User: How can an antibody grip a mostly helical surface where greasy side chains lie among acidic ones? The target is a Nocardia protein with a resolvase/invertase-type recombinase catalytic domain.

Target: MIYGYARAAHPWDLTVEVVSLRRSGCDHVFHDAYTEDDPREDWAQLIERVQPGDTIRFVEFDRVARDTDEAVFILDGLTELGVQTEFLVHRH

Starting Fv: VH: QVQLVQSGAEVRKPGASTKVSCKASGYTFRFFFIHWVRQAPGQGLEWMGIILPYNGGTTYAQKLQGRVTMTRDTSTSTVYMELSSLRSEDTAVYYCARDKYLGLYPSYDMDYWGQGTLVTVSS VL: QSVLTQPSSVSGTPGQRVTISCSGSSSNIGSNSVNWYQQLPGTAPKLLIYGNSYRPSGVPDRFSGSKSGTSASLAISGLQSEDEADYYCAARDSSLNTGVFGGGTKLTVL

A model of the two together, with the target as the first chain:
């Protein structure tokens, strides 16, 4: 399975991200609002659903988490689970 | 499926120590915080502390600081809670519980709980 | 004494709606999400509500949570006899950098 995960502060930006991930070939796209009170419900459901060999695709790196240390931690956890991660936008 | 299985009931004398184990299965053990919560007979829940198995980092409730130690063994997917200098007031059921969030910062939402371990401190 | 304040008991009859209040401060409920636990007699607590108002899979929609300012509320509609349990609110306390619980509320179904 190829899952997409989108996260944005505004509904329009979130919609654009979801569409971009679907066009890239994601089977399902999960999404959360980027707010202080958001418990990241879709993220939690995605983590419970993924299996070894699945892929999670993001638009870019900062959609994984607010800060770099958190993002690296999450990506390490996904690697241990056997889940691959991909980004539509790469940085140099 | 996520499961937390705790060690059996214990009886201790005042001044002794107790060490309760919590074996996790069904998830990526290292990447989820584990909370410890206790409940004295007929009383409410009391948060004791939290450990991240990834690095062993801990935070303890202030009233227990200096008496409680939480550790983990990643090779056996097990966390431990040790409480020293036991008093009769430490008689309680001790629970381990998983934090719901995979991440470096705990959500404090405890989605899976161990069955509990009764520790009795009798004089 | 508990950091979060709950009534010690509430009661209702089958089919009614009951609410359980939870009062805290700006360092806990005021700045962090509230979660709720149900504890049936002789069992471990069970996560009932998280993120103020979200239900885990398997929790009926007759359970609902809300938060306003430094207070939170759990509502149980269509009350059933199996709802008789102890209920705890909880949150992170940013000042203490710890988890904190309410004192618990015993719900009796008459």

Model: It must cover the nonpolar groups without stranding carboxylates away from water or hydrogen-bond partners. All structures and outcomes here are computed, not measured. Numbering is sequential along each chain; binder residues carry VH or VL, and the rest are the target's.

User: Take VH L52T + G103S + L104F. VH Leu52 rests on Phe73, VH Gly103 grazes Glu70, Phe73 and Ile74, and VH Leu104 contacts Asp69, Glu70 and Phe73. Which way does affinity move?

Model: Sharply downward, the prediction says. No reliable pose emerges; reshaping three neighbours of Phe73 together may spoil the fit.

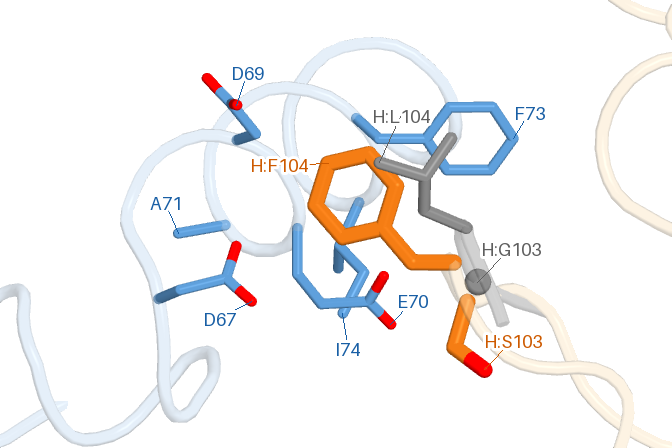
VH L104F and G103S overlaid on the earlier pose near Glu70 and Phe73, with old side chains gray, new ones orange and target residues blue. The close-ups each come from a single predicted structure, whose polar contacts are dashed; only those that persist from model to model count as bonds in the text.

User: How does VH F31L + Y101W + Y105E stack up? VH Phe31 covers Phe73, Asp76, Gly77 and Glu80; VH Tyr101 hydrogen-bonds to Arg40 and Glu70, and VH Tyr105 to Asp67.

Model: Behind the start in predicted binding, with no trustworthy pose. The new glutamate could be repelled by Asp67 and Glu70.

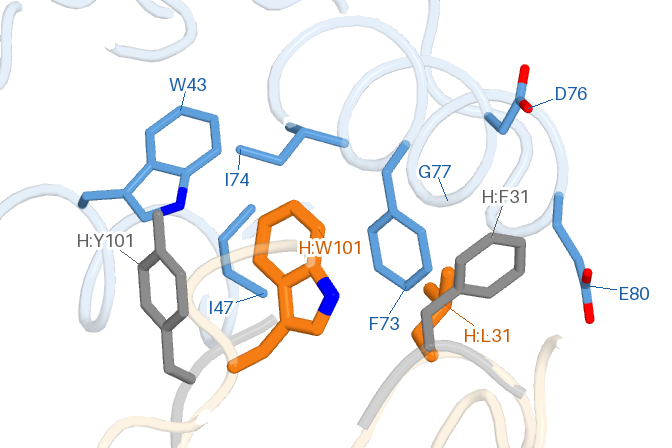
VH Y101W and F31L overlaid on the earlier pose near Trp43 and Phe73.

User: Does VH L102V + VH Y105R + VL Y54L hold the target more firmly? VH Leu102 touches Ile47 and Ile74, VH Tyr105 Asp67 and Glu70, and VL Tyr54 Glu41.

Model: No, less firmly, as modelled. The valine reaches only Ile47, the leucine hardly meets Glu41, and the arginine finds no stable partner. Opposite charge apparently does not guarantee a salt bridge.

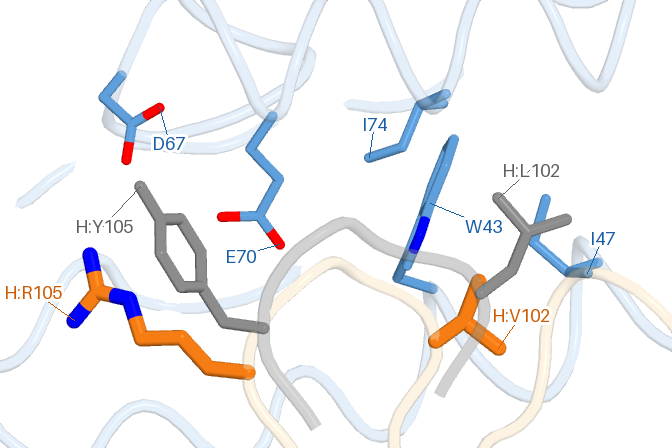
VH L102V and Y105R near Ile47, Glu70 and Ile74.

User: VH L52V + Y101F + Y105P alters a Phe73 contact and the tyrosines bonded to Arg40, Glu70 and Asp67. Up or down?

Model: Predicted affinity falls steeply, and the pose is uncertain. Losing both hydroxyls may leave those charges unpartnered.

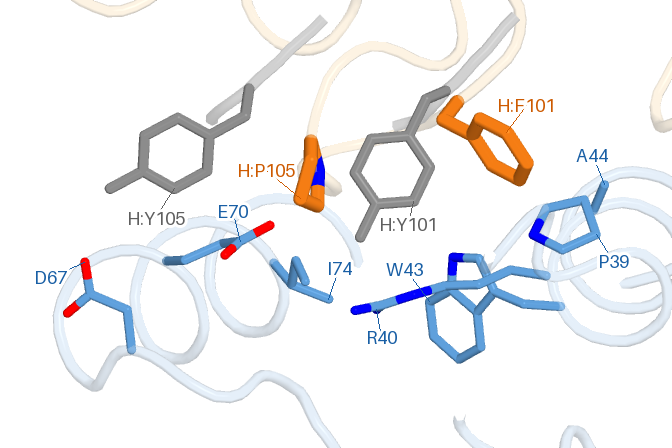
VH Y101F and Y105P near Arg40, Asp67 and Glu70.

User: How does VL Y50W compare? This framework tyrosine leans on Glu41.

Model: Ahead in predicted binding, so it is carried forward. Tryptophan touches Pro39 and Ala44 as well as Glu41, suggesting its larger ring better covers the junction of loop and helix.

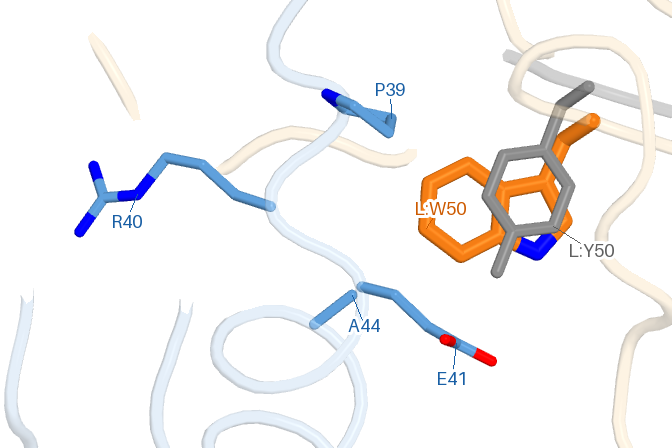
VL Y50W beside Pro39, Glu41 and Ala44.

User: Is binding firmer with VH F29I + L102F + Y105V? VH Phe29 has no lasting contact, VH Leu102 now touches Ile74, and VH Tyr105 bonds to Asp67.

Model: No, it is predicted to weaken. The new phenylalanine spans Ile47, Ile74, Gly77, Leu78 and Leu81, but the valine only brushes Glu70 and the isoleucine stays unengaged. Extra nonpolar contact may not repay the lost hydrogen bond.

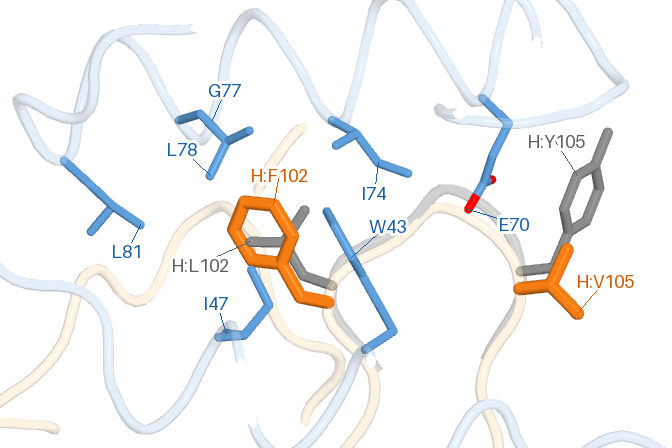
VH L102F and Y105V near Ile47, Glu70, Ile74 and Leu78.

User: Where does VH F31L + VH F32E + VL G51A send affinity? VH Phe31 lies along the Phe73 helix, VH Phe32 skims Ile47, and VL Gly51 skims Pro39.

Model: Far downward in the prediction, without a dependable pose. Removing two rings and putting charge near Ile47 probably suits this greasy patch poorly.

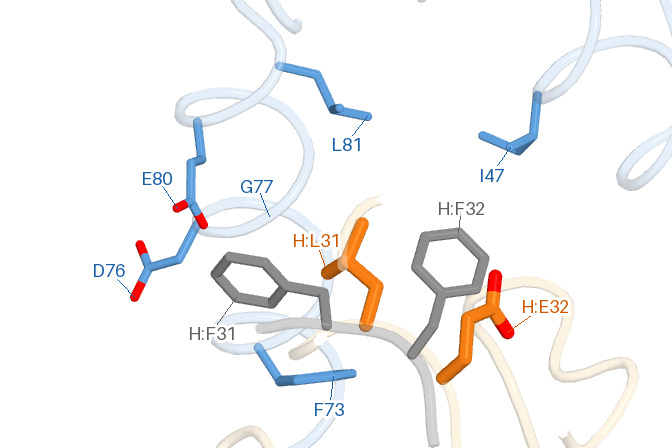
VH F31L and F32E near Ile47, Phe73 and Glu80.

User: How does VH L104I + VH Y105T + VL W50Y rank? The old residues contact Asp69, Glu70 and Phe73; Asp67 and Glu70; and Pro39, Glu41 and Ala44, respectively.

Model: Well behind the best design so far in modelled binding, with its pose unresolved. It surrenders the helpful tryptophan, and two beta-branched residues may strain CDR-H3.

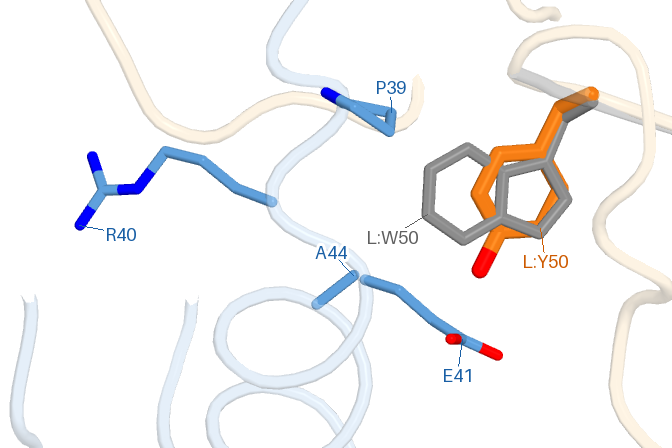
VL W50Y overlaid on the earlier pose near Pro39, Glu41 and Ala44.

User: Does VH F31Y + L102N + L104P tighten the hold? VH Phe31 covers Phe73, Asp76, Gly77 and Glu80, VH Leu102 meets Ile74, and VH Leu104 meets Asp69, Glu70 and Phe73.

Model: Yes, a firmer hold is predicted, and all three substitutions are kept. Tyrosine preserves the ring's contacts, asparagine hydrogen-bonds to Trp43 and touches Ile47, and proline sits against Glu70 and Phe73. VH Tyr105 switches its bond from Asp67 to Glu70, while VH Lys100 loses a salt bridge to Glu48. Proline may stiffen the loop while asparagine anchors it, but the credit is shared.

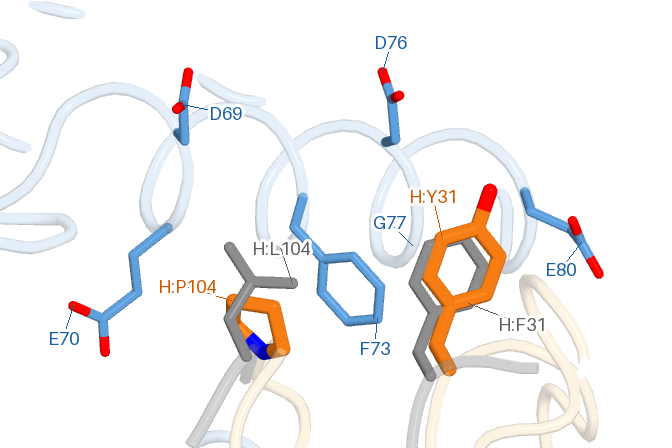
VH F31Y and L104P near Glu70, Phe73 and Asp76.

User: Which direction for VH Y31F + VH N102L + VL Y54F? VH Tyr31 lines the Phe73 helix, VH Asn102 bonds to Trp43, and VL Tyr54 touches Pro39 and Glu41.

Model: Strongly downward, by prediction. Both rings keep their contacts, but leucine trades Trp43 and Ile47 for Ile74, and VH Tyr105 loses its Glu70 bond. Those polar links seem to matter in the proline-containing loop.

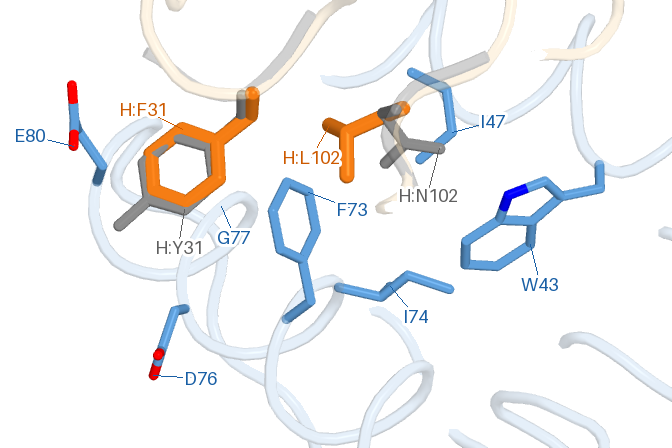
VH Y31F and N102L near Trp43, Phe73 and Ile74.

User: How does VH T28A + N102I + Y105L fare? VH Thr28 touches Glu80 and Leu81, VH Asn102 bonds to Trp43, and VH Tyr105 to Glu70.

Model: Far behind in computed binding. Alanine keeps only Leu81, isoleucine moves to Ile74 and Gly77, and leucine scarcely reaches Glu70. VH Tyr101 also abandons Glu70 for the backbone of Pro39 and Arg40. Losing the Trp43 and Glu70 bonds is a plausible cause.

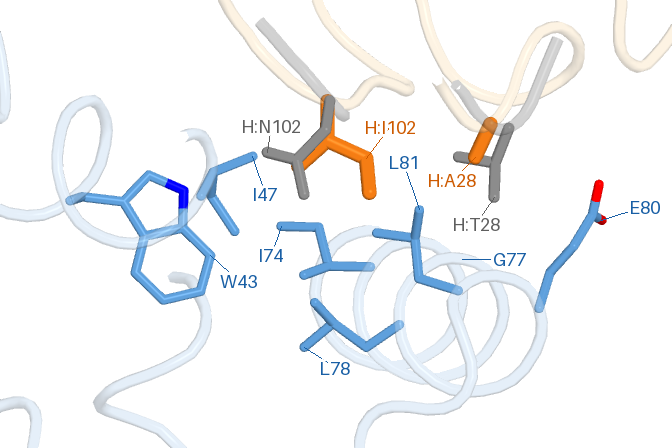
VH N102I and T28A near Trp43, Ile74 and Leu81.

User: Would VH Y31R + VL Y54V + VL S57K bind more firmly? The tyrosines cover the Phe73 helix and the Pro39 region, respectively; VL Ser57 grazes Glu48.

Model: No, much less firmly by prediction, and no convincing pose forms. Added positive charge may be no substitute for ring packing.

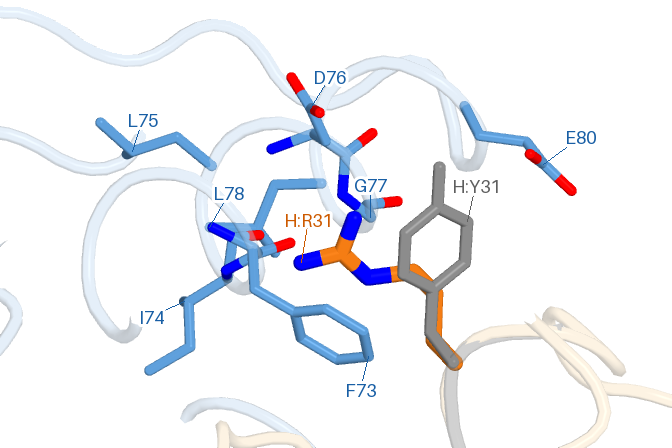
VH Y31R overlaid on the earlier pose near Phe73, Asp76 and Glu80.

User: And VL S57N alone, replacing the serine that grazes Glu48: which way?

Model: Neither; predicted affinity is essentially unchanged, so serine stays. The asparagine makes no persistent contact, probably because it sits at the rim.

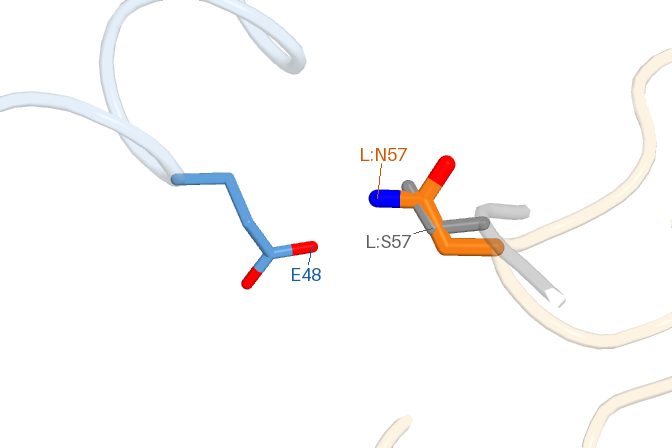
VL S57N near Glu48.

User: Where does VH Y31H + VH Y54W + VL S31E stand? Both tyrosines rest on Phe73, and VL Ser31 lightly touches Asp37.

Model: Far behind in predicted binding, lacking a credible pose. Changing both rings may disturb the packing on Phe73, and glutamate could repel Asp37.

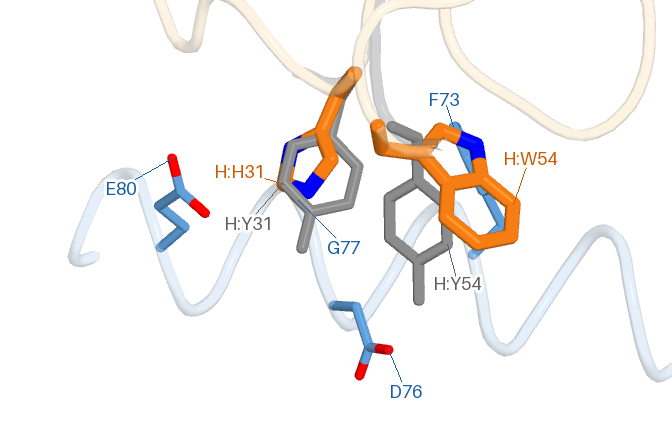
VH Y31H and Y54W overlaid on the earlier pose near Phe73 and Asp76.

User: Is the grip firmer with VH Y31P + VH G103V + VL Y54H? VH Tyr31 covers the Phe73 helix, VH Gly103 skims Phe73 and Ile74, and VL Tyr54 meets Pro39 and Glu41.

Model: No, it is expected to be much looser, with no settled pose. Proline removes a broad contact, and valine may not fit where glycine does.

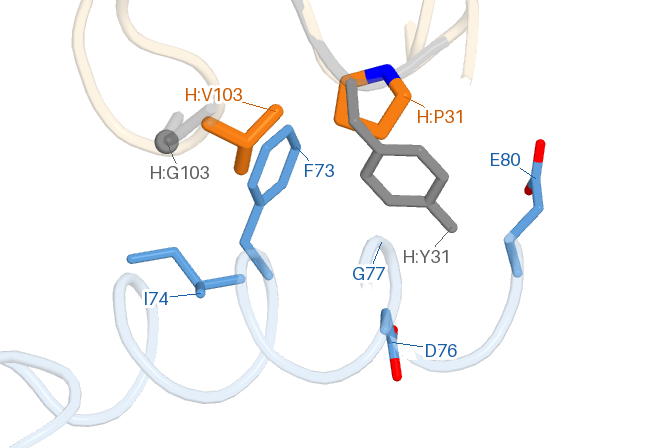
VH Y31P and G103V overlaid on the earlier pose near Phe73 and Ile74.

User: How does VH K100R + VL Y54L + VL S57N shift affinity? VH Lys100 brushes Ala44, VL Tyr54 rests on Pro39 and Glu41, and VL Ser57 grazes Glu48.

Model: Upward in the prediction, making this the best design so far. Arginine lightly touches Pro39 and Ala44, leucine keeps the tyrosine's contacts, asparagine hydrogen-bonds to Gln45, and VH Tyr112 gains a bond to Glu48. Asparagine alone changes little, so these new bonds probably depend on the combination.

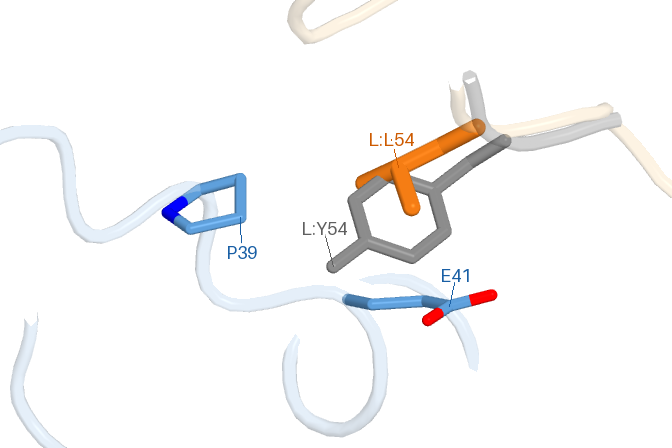
VL Y54L beside Pro39 and Glu41.

User: How does VH L52N + G103N + Y112R measure up? VH Leu52 rests on Phe73, VH Gly103 skims Phe73 and Ile74, and VH Tyr112 bonds to Glu48.

Model: Far behind in predicted binding, with no reliable pose. Two amides may sit badly against the nonpolar Phe73 patch.

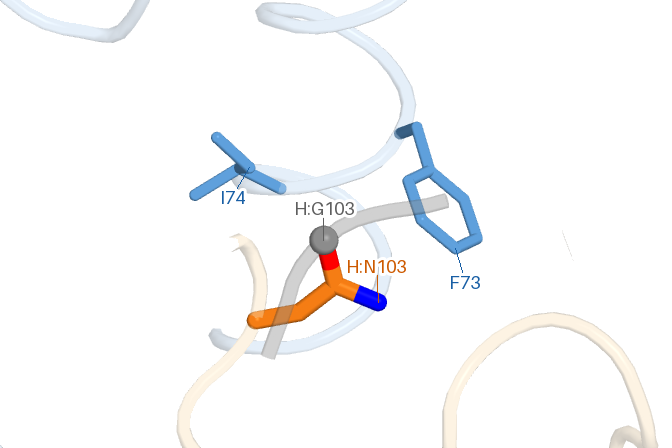
VH G103N near Phe73 and Ile74.

User: Which design is best overall?

Model: The one with VH F31Y + K100R + L102N + L104P and VL Y50W + Y54L + S57N. Its interface is confidently modelled, and its predicted binding far exceeds the start's.

Final Fv: VH: QVQLVQSGAEVRKPGASTKVSCKASGYTFRYFFIHWVRQAPGQGLEWMGIILPYNGGTTYAQKLQGRVTMTRDTSTSTVYMELSSLRSEDTAVYYCARDRYNGPYPSYDMDYWGQGTLVTVSS VL: QSVLTQPSSVSGTPGQRVTISCSGSSSNIGSNSVNWYQQLPGTAPKLLIWGNSLRPNGVPDRFSGSKSGTSASLAISGLQSEDEADYYCAARDSSLNTGVFGGGTKLTVL

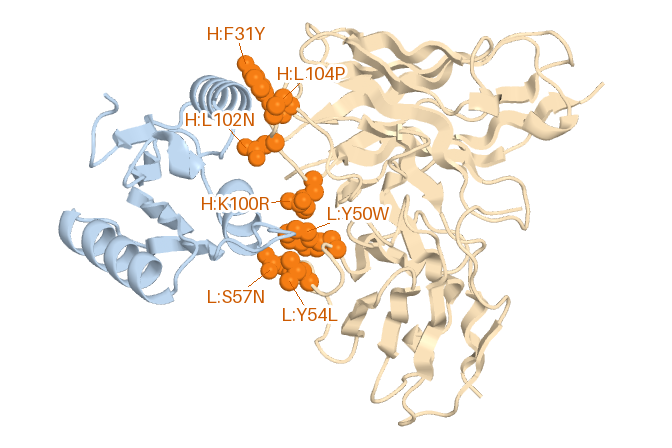
The final complex, with target pale blue, binder pale orange and side chains differing from the start as orange spheres.

User: What does this target want from a binder?

Model: The predictions favor nonpolar cover for Phe73 from VH Tyr31, Leu52, Tyr54 and Pro104, with a compact VH Gly103. Along that helix, VH Tyr31 also hydrogen-bonds to Asp76, VH Arg30 pairs with Glu80, and VH Thr28 touches Glu80 and Leu81. Around Pro39 and Glu41, they favor the broad ring of VL Trp50, accompanied by VL Leu54.

They also favor neutral hydrogen-bond partners: VH Tyr101 and Tyr105 for Glu70, VH Asn102 for Trp43, VH Tyr112 for Glu48, and VL Asn57 for Gln45.

They disfavor adding acids near the target's carboxylates, exchanging interface tyrosines for charged residues, enlarging VH Gly103, and making VH Asn102 nonpolar in the final loop. These warnings come from grouped substitutions, so individual blame is uncertain; only VL Y50W shows a predicted gain by itself.